Side-chain edits in a minibinder against a Streptomyces glycosyl hydrolase

A loop aspartate lying beside a largely hydrophobic stretch of β-strands distinguished the site studied here, on a glycosyl hydrolase from an unclassified Streptomyces. The target sequence may represent a single domain of the protein, and the binder was a helical design of 88 residues. All structures and outcomes were predicted by computation, and none was tested experimentally.

Target sequence: MVAAAKAAAAAGTNYIGNDSLLGLGVMHIQDGVYTQGSYDAVLPADSYTNGVFGWANAAGWYLGPGYCSAQLRSDDGGVTWHPQNPNLGPGQHFIGSTTDYVVAMYRC

Starting binder: MTSFDVFALYSAKVEKLLAKLSKSKNRREKRAVLKKILKALKSFEAEMAKAVAAGSDPDAAEANLRLLFNRVKRASQARLEEILEAEQ

Predicted starting complex, target first:
């Protein structure tokens, strides 16, 4: 429980988790600077931005042409998760800097 | 097997294992069932990867089920870790 308590104590942070089989384009925000392109990194399957990249804040994710996503939001550090409707299509999808998300991509 | 068939199979397996978990009476029984849940979810991931490599296209419903399965996986991992720590 120490790791979970430490993560909960990191106020002002969030993460994006990738529940897809494919890499997910993700956008970083650091010192108020957003990506200039479509995304800043590719988050591997079964990975989290705060894990593999060490990001304090994620700004959102990117879906290429032909891809959609289903997503869950957590406002309590991953204890409860809420589906976010509707599913999203191609493009950049921005989130709040302190709200956690998990995302599953599918072809559409 | 198509991606739909993989989801159908593993939804049934995971549902049965979750029911068994809710009926378990002690830490040893819970640990055994949690390990089976995690094994089933690992097999699901491998079979889904095969289905996609063979040309299946998971749809929106299957994406939502994947989100659910990963929540079950993470919860099962956490519960198993708690049990193993308590046994030190």
């Amino acid at each position: 429980m120490v790791a979970a308590a430490k993560a909960a104590a990191a106020a002002g942070t969030n993460y994006i988790g990738n529940d897809s089989l494919l890499g997910l384009g993700v956008m970083h925000i650091q010192d108020g600077v957003y990506t200039q392109g479509s995304y800043d990194a590719v988050l591997p399957a079964d990975s989290y931005t705060n894990g593999v990249f060490g990001w304090a804040n994620a700004a959102g994710w990117y879906l290429g042409p032909g891809y959609c996503s289903a997503q869950l939001r957590s406002d309590d550090g991953g204890v409860t998760w809420h589906p976010q409707n509707p599913n999203l299509g191609p493009g950049q999808h921005f989130i709040g800097s302190t709200t956690d998300y998990v995302v599953a991509m599918y072809r559409c | 097997m198509t991606s739909f068939d993989v989801f159908a199979l593993y939804s049934a397996k995971v549902e049965k294992l979750l029911a068994k978990l809710s009926k378990s009476k002690n830490r040893r029984e819970k640990r055994a069932v949690l390990k089976k849940i995690l094994k089933a979810l690992k097999s699901f991931e491998a079979e889904m990867a095969k289905a996609v490599a063979a040309g299946s296209d998971p749809d929106a419903a299957e994406a939502n089920l994947r989100l659910l399965f990963n929540r079950v996986k993470r919860a099962s991992q956490a519960r198993l870790e708690e049990i193993l720590e308590a046994e030190q």

The starting binder made most of its contacts through helix 3, which lay against that aspartate, target D19, and the nearby strands. Each mutant was compared with its parent, the best design at that point. Edits always refer to binder residues.

(1) D57N replaced a loop aspartate that formed a salt bridge with target R107. In this mutant, predicted recognition of the target was better, and it became the parent. N57 still rested against the arginine, suggesting that the charge pair had done little to repay the cost of desolvation.

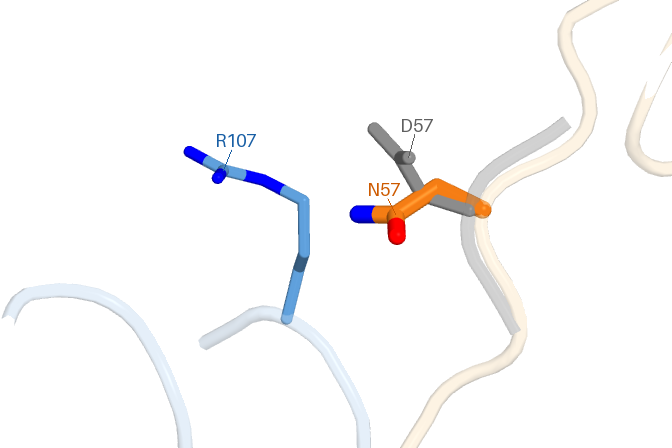
D57N beside target R107, with the old side chain in gray, the new one in orange and the target in blue. Throughout, dashed lines are the polar contacts of just the one model drawn; the text follows the consensus of the predictions, so the two can differ.

(2) L38K changed a helix 2 residue with no stable target contact. The mutant showed improved predicted binding, and the edit was kept. K38 made no stable contact either, but the pose shifted: binder F4 gained contacts with target P83, Q84 and N85, while binder V52 left target L21 and binder R71 lost its salt bridge to target D19 and its contact with target L72. The benefit was presumably indirect.

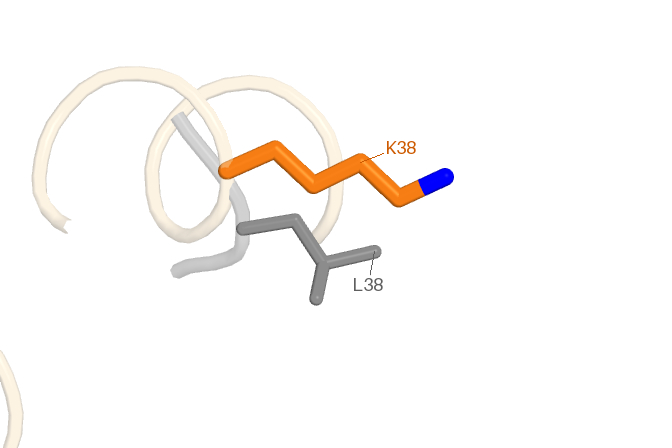
L38K, with the old binder superposed on the new pose and no target residue near enough to draw.

(3) L21M/N64E altered a helix 1 leucine without steady target contact and a helix 3 asparagine that grazed target A70. Modelled binding improved over the parent, and both edits were carried forward. M21 remained out of contact, whereas E64 formed a hydrogen bond with target N87. That bond was a plausible source of the gain, although neither edit was tried alone.

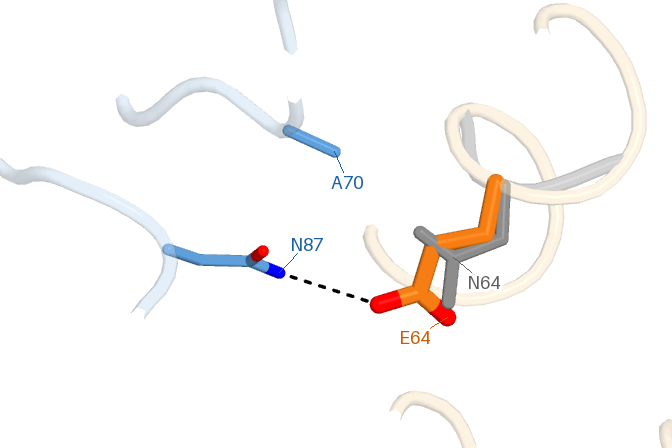
N64E with target A70 and N87.

(4) A60V/R66V changed two helix 3 residues: A60 touched target Y106, and R66 lay against target D19 and L21, hydrogen bonding to the aspartate's backbone. The computed effect was strongly unfavorable. V60 still met the tyrosine, but V66 kept only packing with the aspartate, and binder A63 and E64 lost their links to target A104 and N87, respectively. Valine's lack of a side-chain donor may have contributed, though the edits could not be separated.

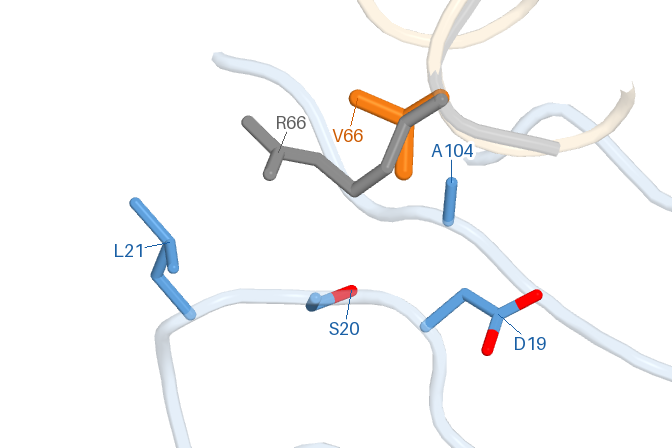
R66V with target D19, S20, L21 and A104.

(5) D59V/R71L removed two charges from helix 3, where D59 touched target Y106 and R71 lay on target W81 while hydrogen bonding to the target V79 backbone. The mutant was predicted to bind more loosely than the parent. Both new side chains kept their aromatic neighbors, but the hydrogen bond disappeared. Its loss, or that of either charge, could have been responsible.

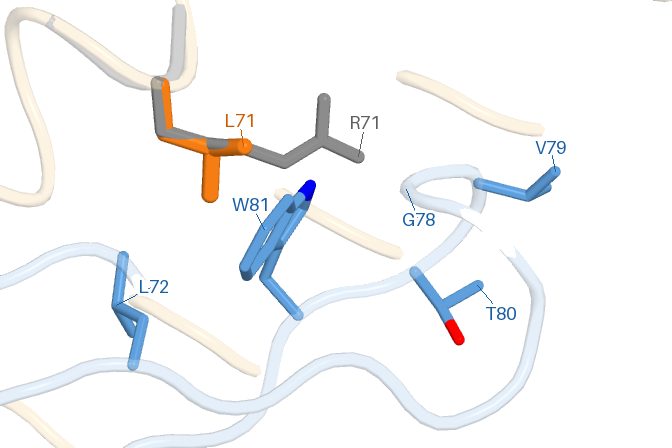
R71L with target L72, G78, V79, T80 and W81.

(6) A60Q/E64L replaced the alanine on target Y106 and the glutamate bonded to target N87. Predicted recognition of the target was poorer. Q60 gained a hydrogen bond to the tyrosine, L64 only brushed target A70, and contacts rearranged around binder F4, N57, D59 and R74. The new interactions may not have compensated for the lost glutamate bond.

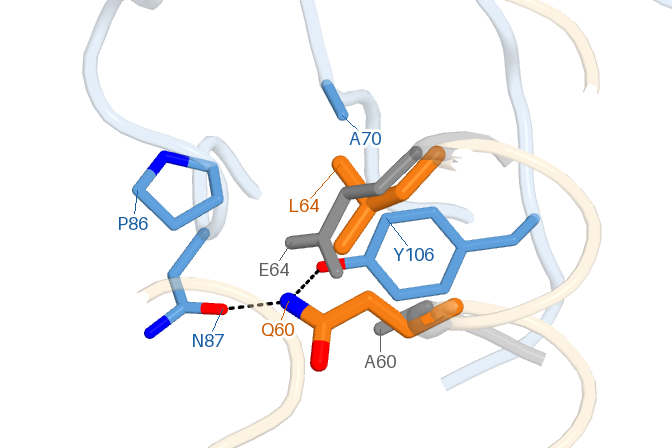
A60Q/E64L with target A70, P86, N87 and Y106.

(7) F7I/A60R changed a helix 1 phenylalanine spanning target L72 and P83, along with the alanine on target Y106. The mutant showed reduced binding in the model. I7 reached only the proline, and R60 lay on the tyrosine, which binder D59 no longer touched. Either the smaller residue at 7 or crowding at 60 could have accounted for this.

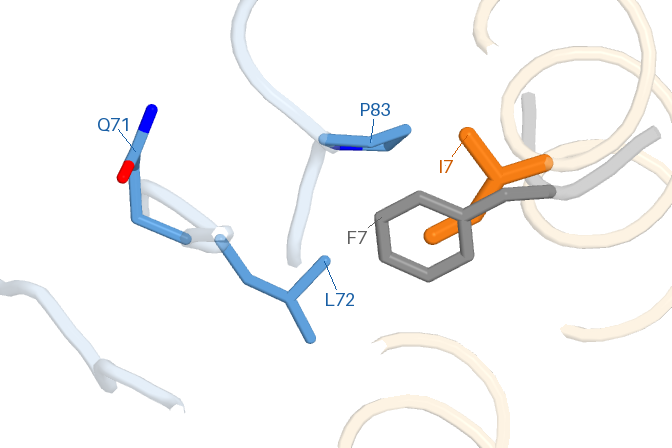
F7I with target Q71, L72 and P83.

(8) L67E replaced the helix 3 leucine seated among target D19, A70, Q71, L72, V102, V103 and A104. Predicted binding deteriorated sharply relative to the parent. No reliable bound arrangement emerged, probably because a carboxylate is costly to bury in a mostly nonpolar pocket next to an aspartate.

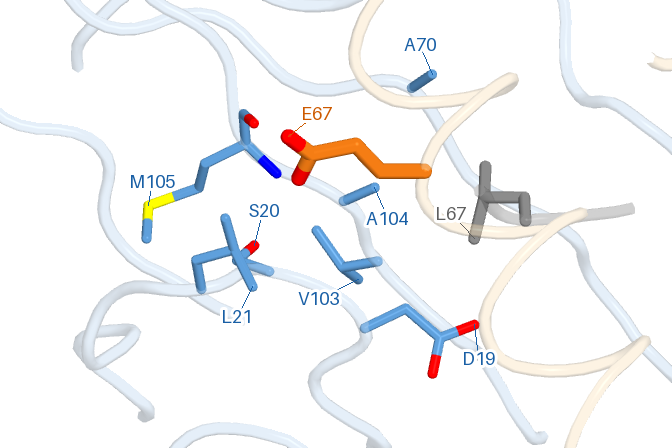
L67E superposed on the parent's pose, with target residues including D19, A70, V103 and A104.

(9) L67M exchanged the same pocket leucine for a longer, unbranched side chain. The effect on computed binding was very unfavorable. M67 touched the same target residues, but binder F4, F7 and S11 lost contacts while L68 and R71 gained some. Hydrophobicity alone seemed insufficient, and the altered shape may have unsettled helix 1 on the target.

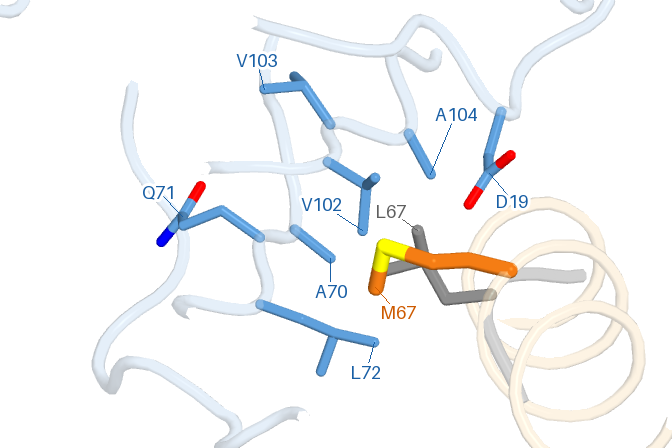
L67M with target D19, A70 to L72 and V102 to A104.

(10) E15V removed a helix 1 glutamate that lay against target T80 and W81 and hydrogen bonded to the tryptophan's backbone. Binding was expected to be far looser than the parent's. V15 touched only the threonine, and binder R71 traded its bond with the target V79 backbone for contacts with target D19, L72 and V102. The glutamate probably helped to anchor the binder on this target loop.

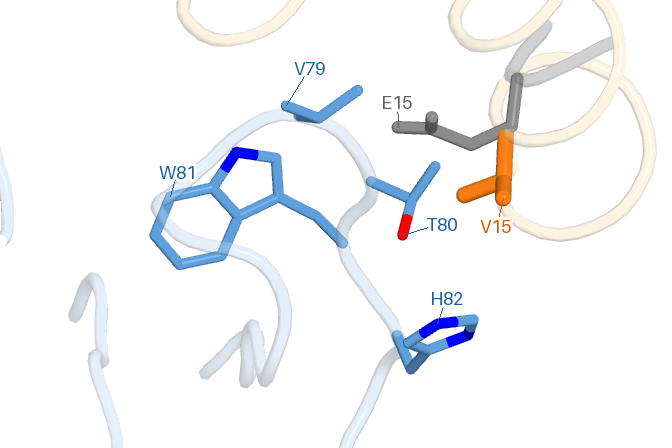
E15V with target V79, T80, W81 and H82.

(11) F7D put a small acid in place of the ring covering target L72 and P83. In this mutant, modelled recognition was much poorer. D7 made no lasting contact, the pose moved, and binder F4 and S11 lost contacts with the target loop. This patch apparently called for a large nonpolar side chain.

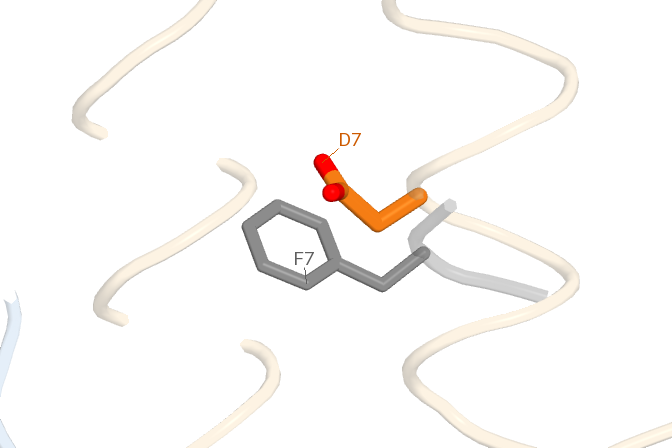
F7D, with the old binder superposed on the new pose and no target residue near enough to draw.

(12) S11I/L67Y enlarged both the helix 1 serine touching target P83 and the pocket leucine. The mutant showed greatly reduced predicted binding. It could not be placed on the target with confidence, and either larger side chain might have obstructed the fit.

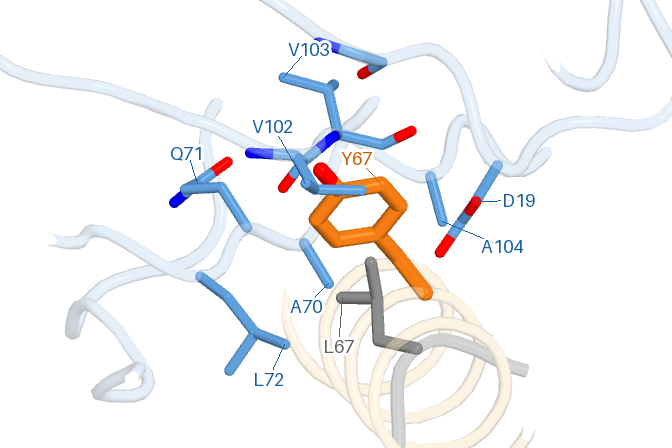
L67Y in the double mutant, superposed on the parent's pose, with target residues including G17, D19, L72 and V102.

(13) D59E lengthened the aspartate on target Y106 by one methylene group. Computed binding deteriorated markedly. E59 still touched the tyrosine, but the pose shifted, with binder F4 and F7 losing contacts and L68 and R71 gaining them. The local contacts did not explain so large an effect.

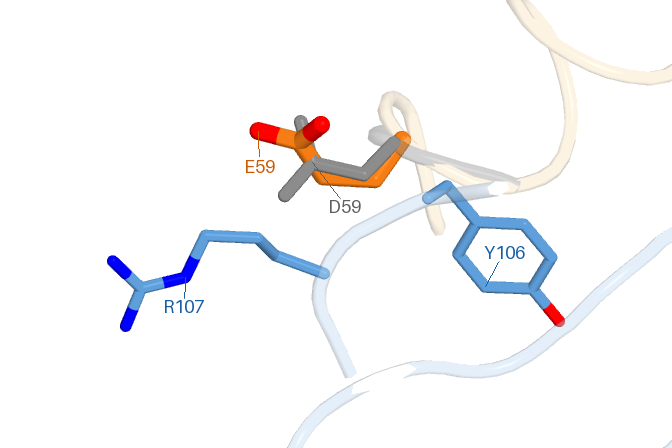
D59E with target Y106 and R107.

(14) L67F substituted an aromatic ring for the leucine lodged between target D19 and the strands. The predicted effect was highly unfavorable. F67 kept the leucine's neighbors, but binder E15 lost its contact with target T80 and its bond to target W81, and binder A63 left target A104. The ring may have been too bulky for the helices to settle closely.

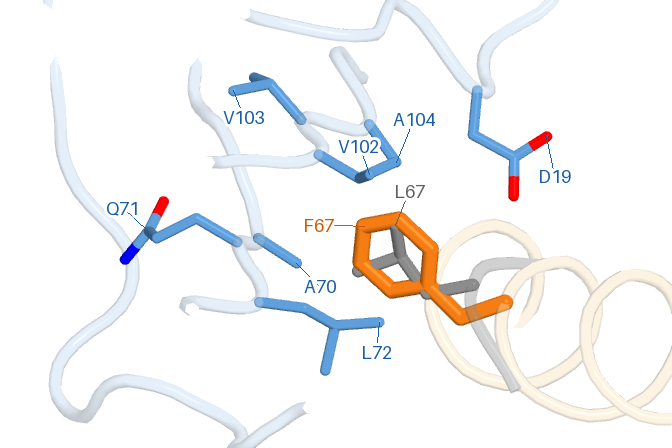
L67F with target D19, A70 to L72 and V102 to A104.

(15) A63R/R74S changed two helix 3 residues: A63 sat against target A104 and Y106, and R74 formed a salt bridge with target D19 and a hydrogen bond with target Y48. The mutant was predicted to bind far more loosely than the parent. No dependable pose was obtained, and crowding at 63, lost polar contacts at 74, or both were plausible causes.

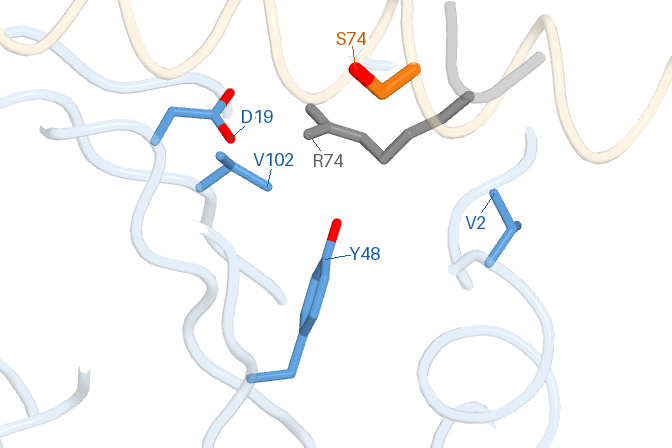
R74S superposed on the parent's pose, with target V2, D19, Y48 and V102.

(16) L67Y replaced the pocket leucine, this time leaving binder S11 in place. Predicted recognition of the target was far poorer. Again no trustworthy pose emerged, so tyrosine alone reproduced the result of S11I/L67Y, and the effect of S11I remained unknown. Its bulk and hydroxyl group probably both fitted the pocket poorly.

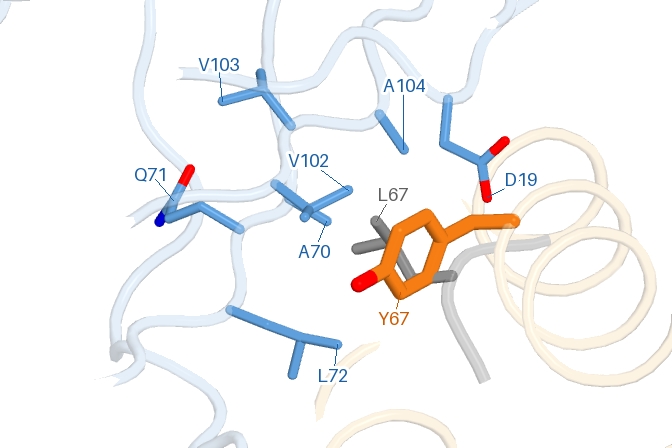
L67Y with target D19, A70 to L72 and V102 to A104.

The best design overall was mutant 3, carrying L21M/L38K/D57N/N64E. Its predicted binding was far better than that of the starting binder, and its interface was modelled with confidence.

Final binder: MTSFDVFALYSAKVEKLLAKMSKSKNRREKRAVLKKIKKALKSFEAEMAKAVAAGSNPDAAEAELRLLFNRVKRASQARLEEILEAEQ

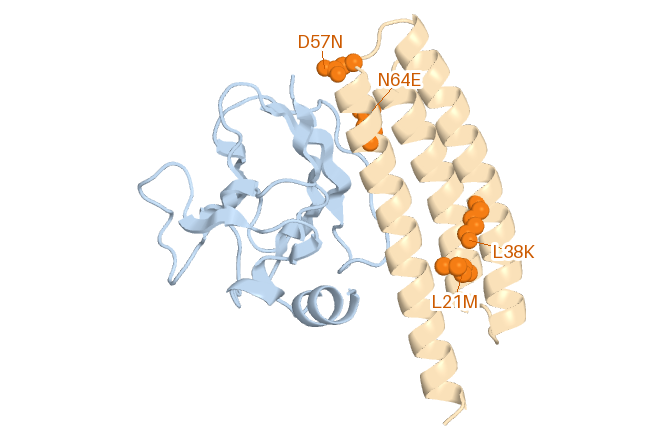
The final complex, with the target in pale blue, the binder in pale orange and the side chains that differ from the start as orange spheres.

Taken together, the predictions favored leucine at binder position 67, in the pocket beside target D19, over the acidic, longer and aromatic replacements tried. On helix 1 they favored a large nonpolar residue at 7, phenylalanine over target L72 and P83, and a glutamate at 15 able to reach the target W81 backbone. They also preferred aspartate to glutamate at 59, neutral asparagine at 57 and, away from the interface, lysine at 38.

Support for other positions came only from paired edits and was less certain. It pointed to alanines at 60 and 63 against target Y106, glutamate at 64 toward target N87, and arginines at 66, 71 and 74 donating hydrogen bonds to target D19, V79 and Y48. The changes to avoid, on these predictions, were reshaping the pocket leucine, putting charge on the nonpolar patches, and exchanging hydrogen-bonding side chains for hydrophobic ones.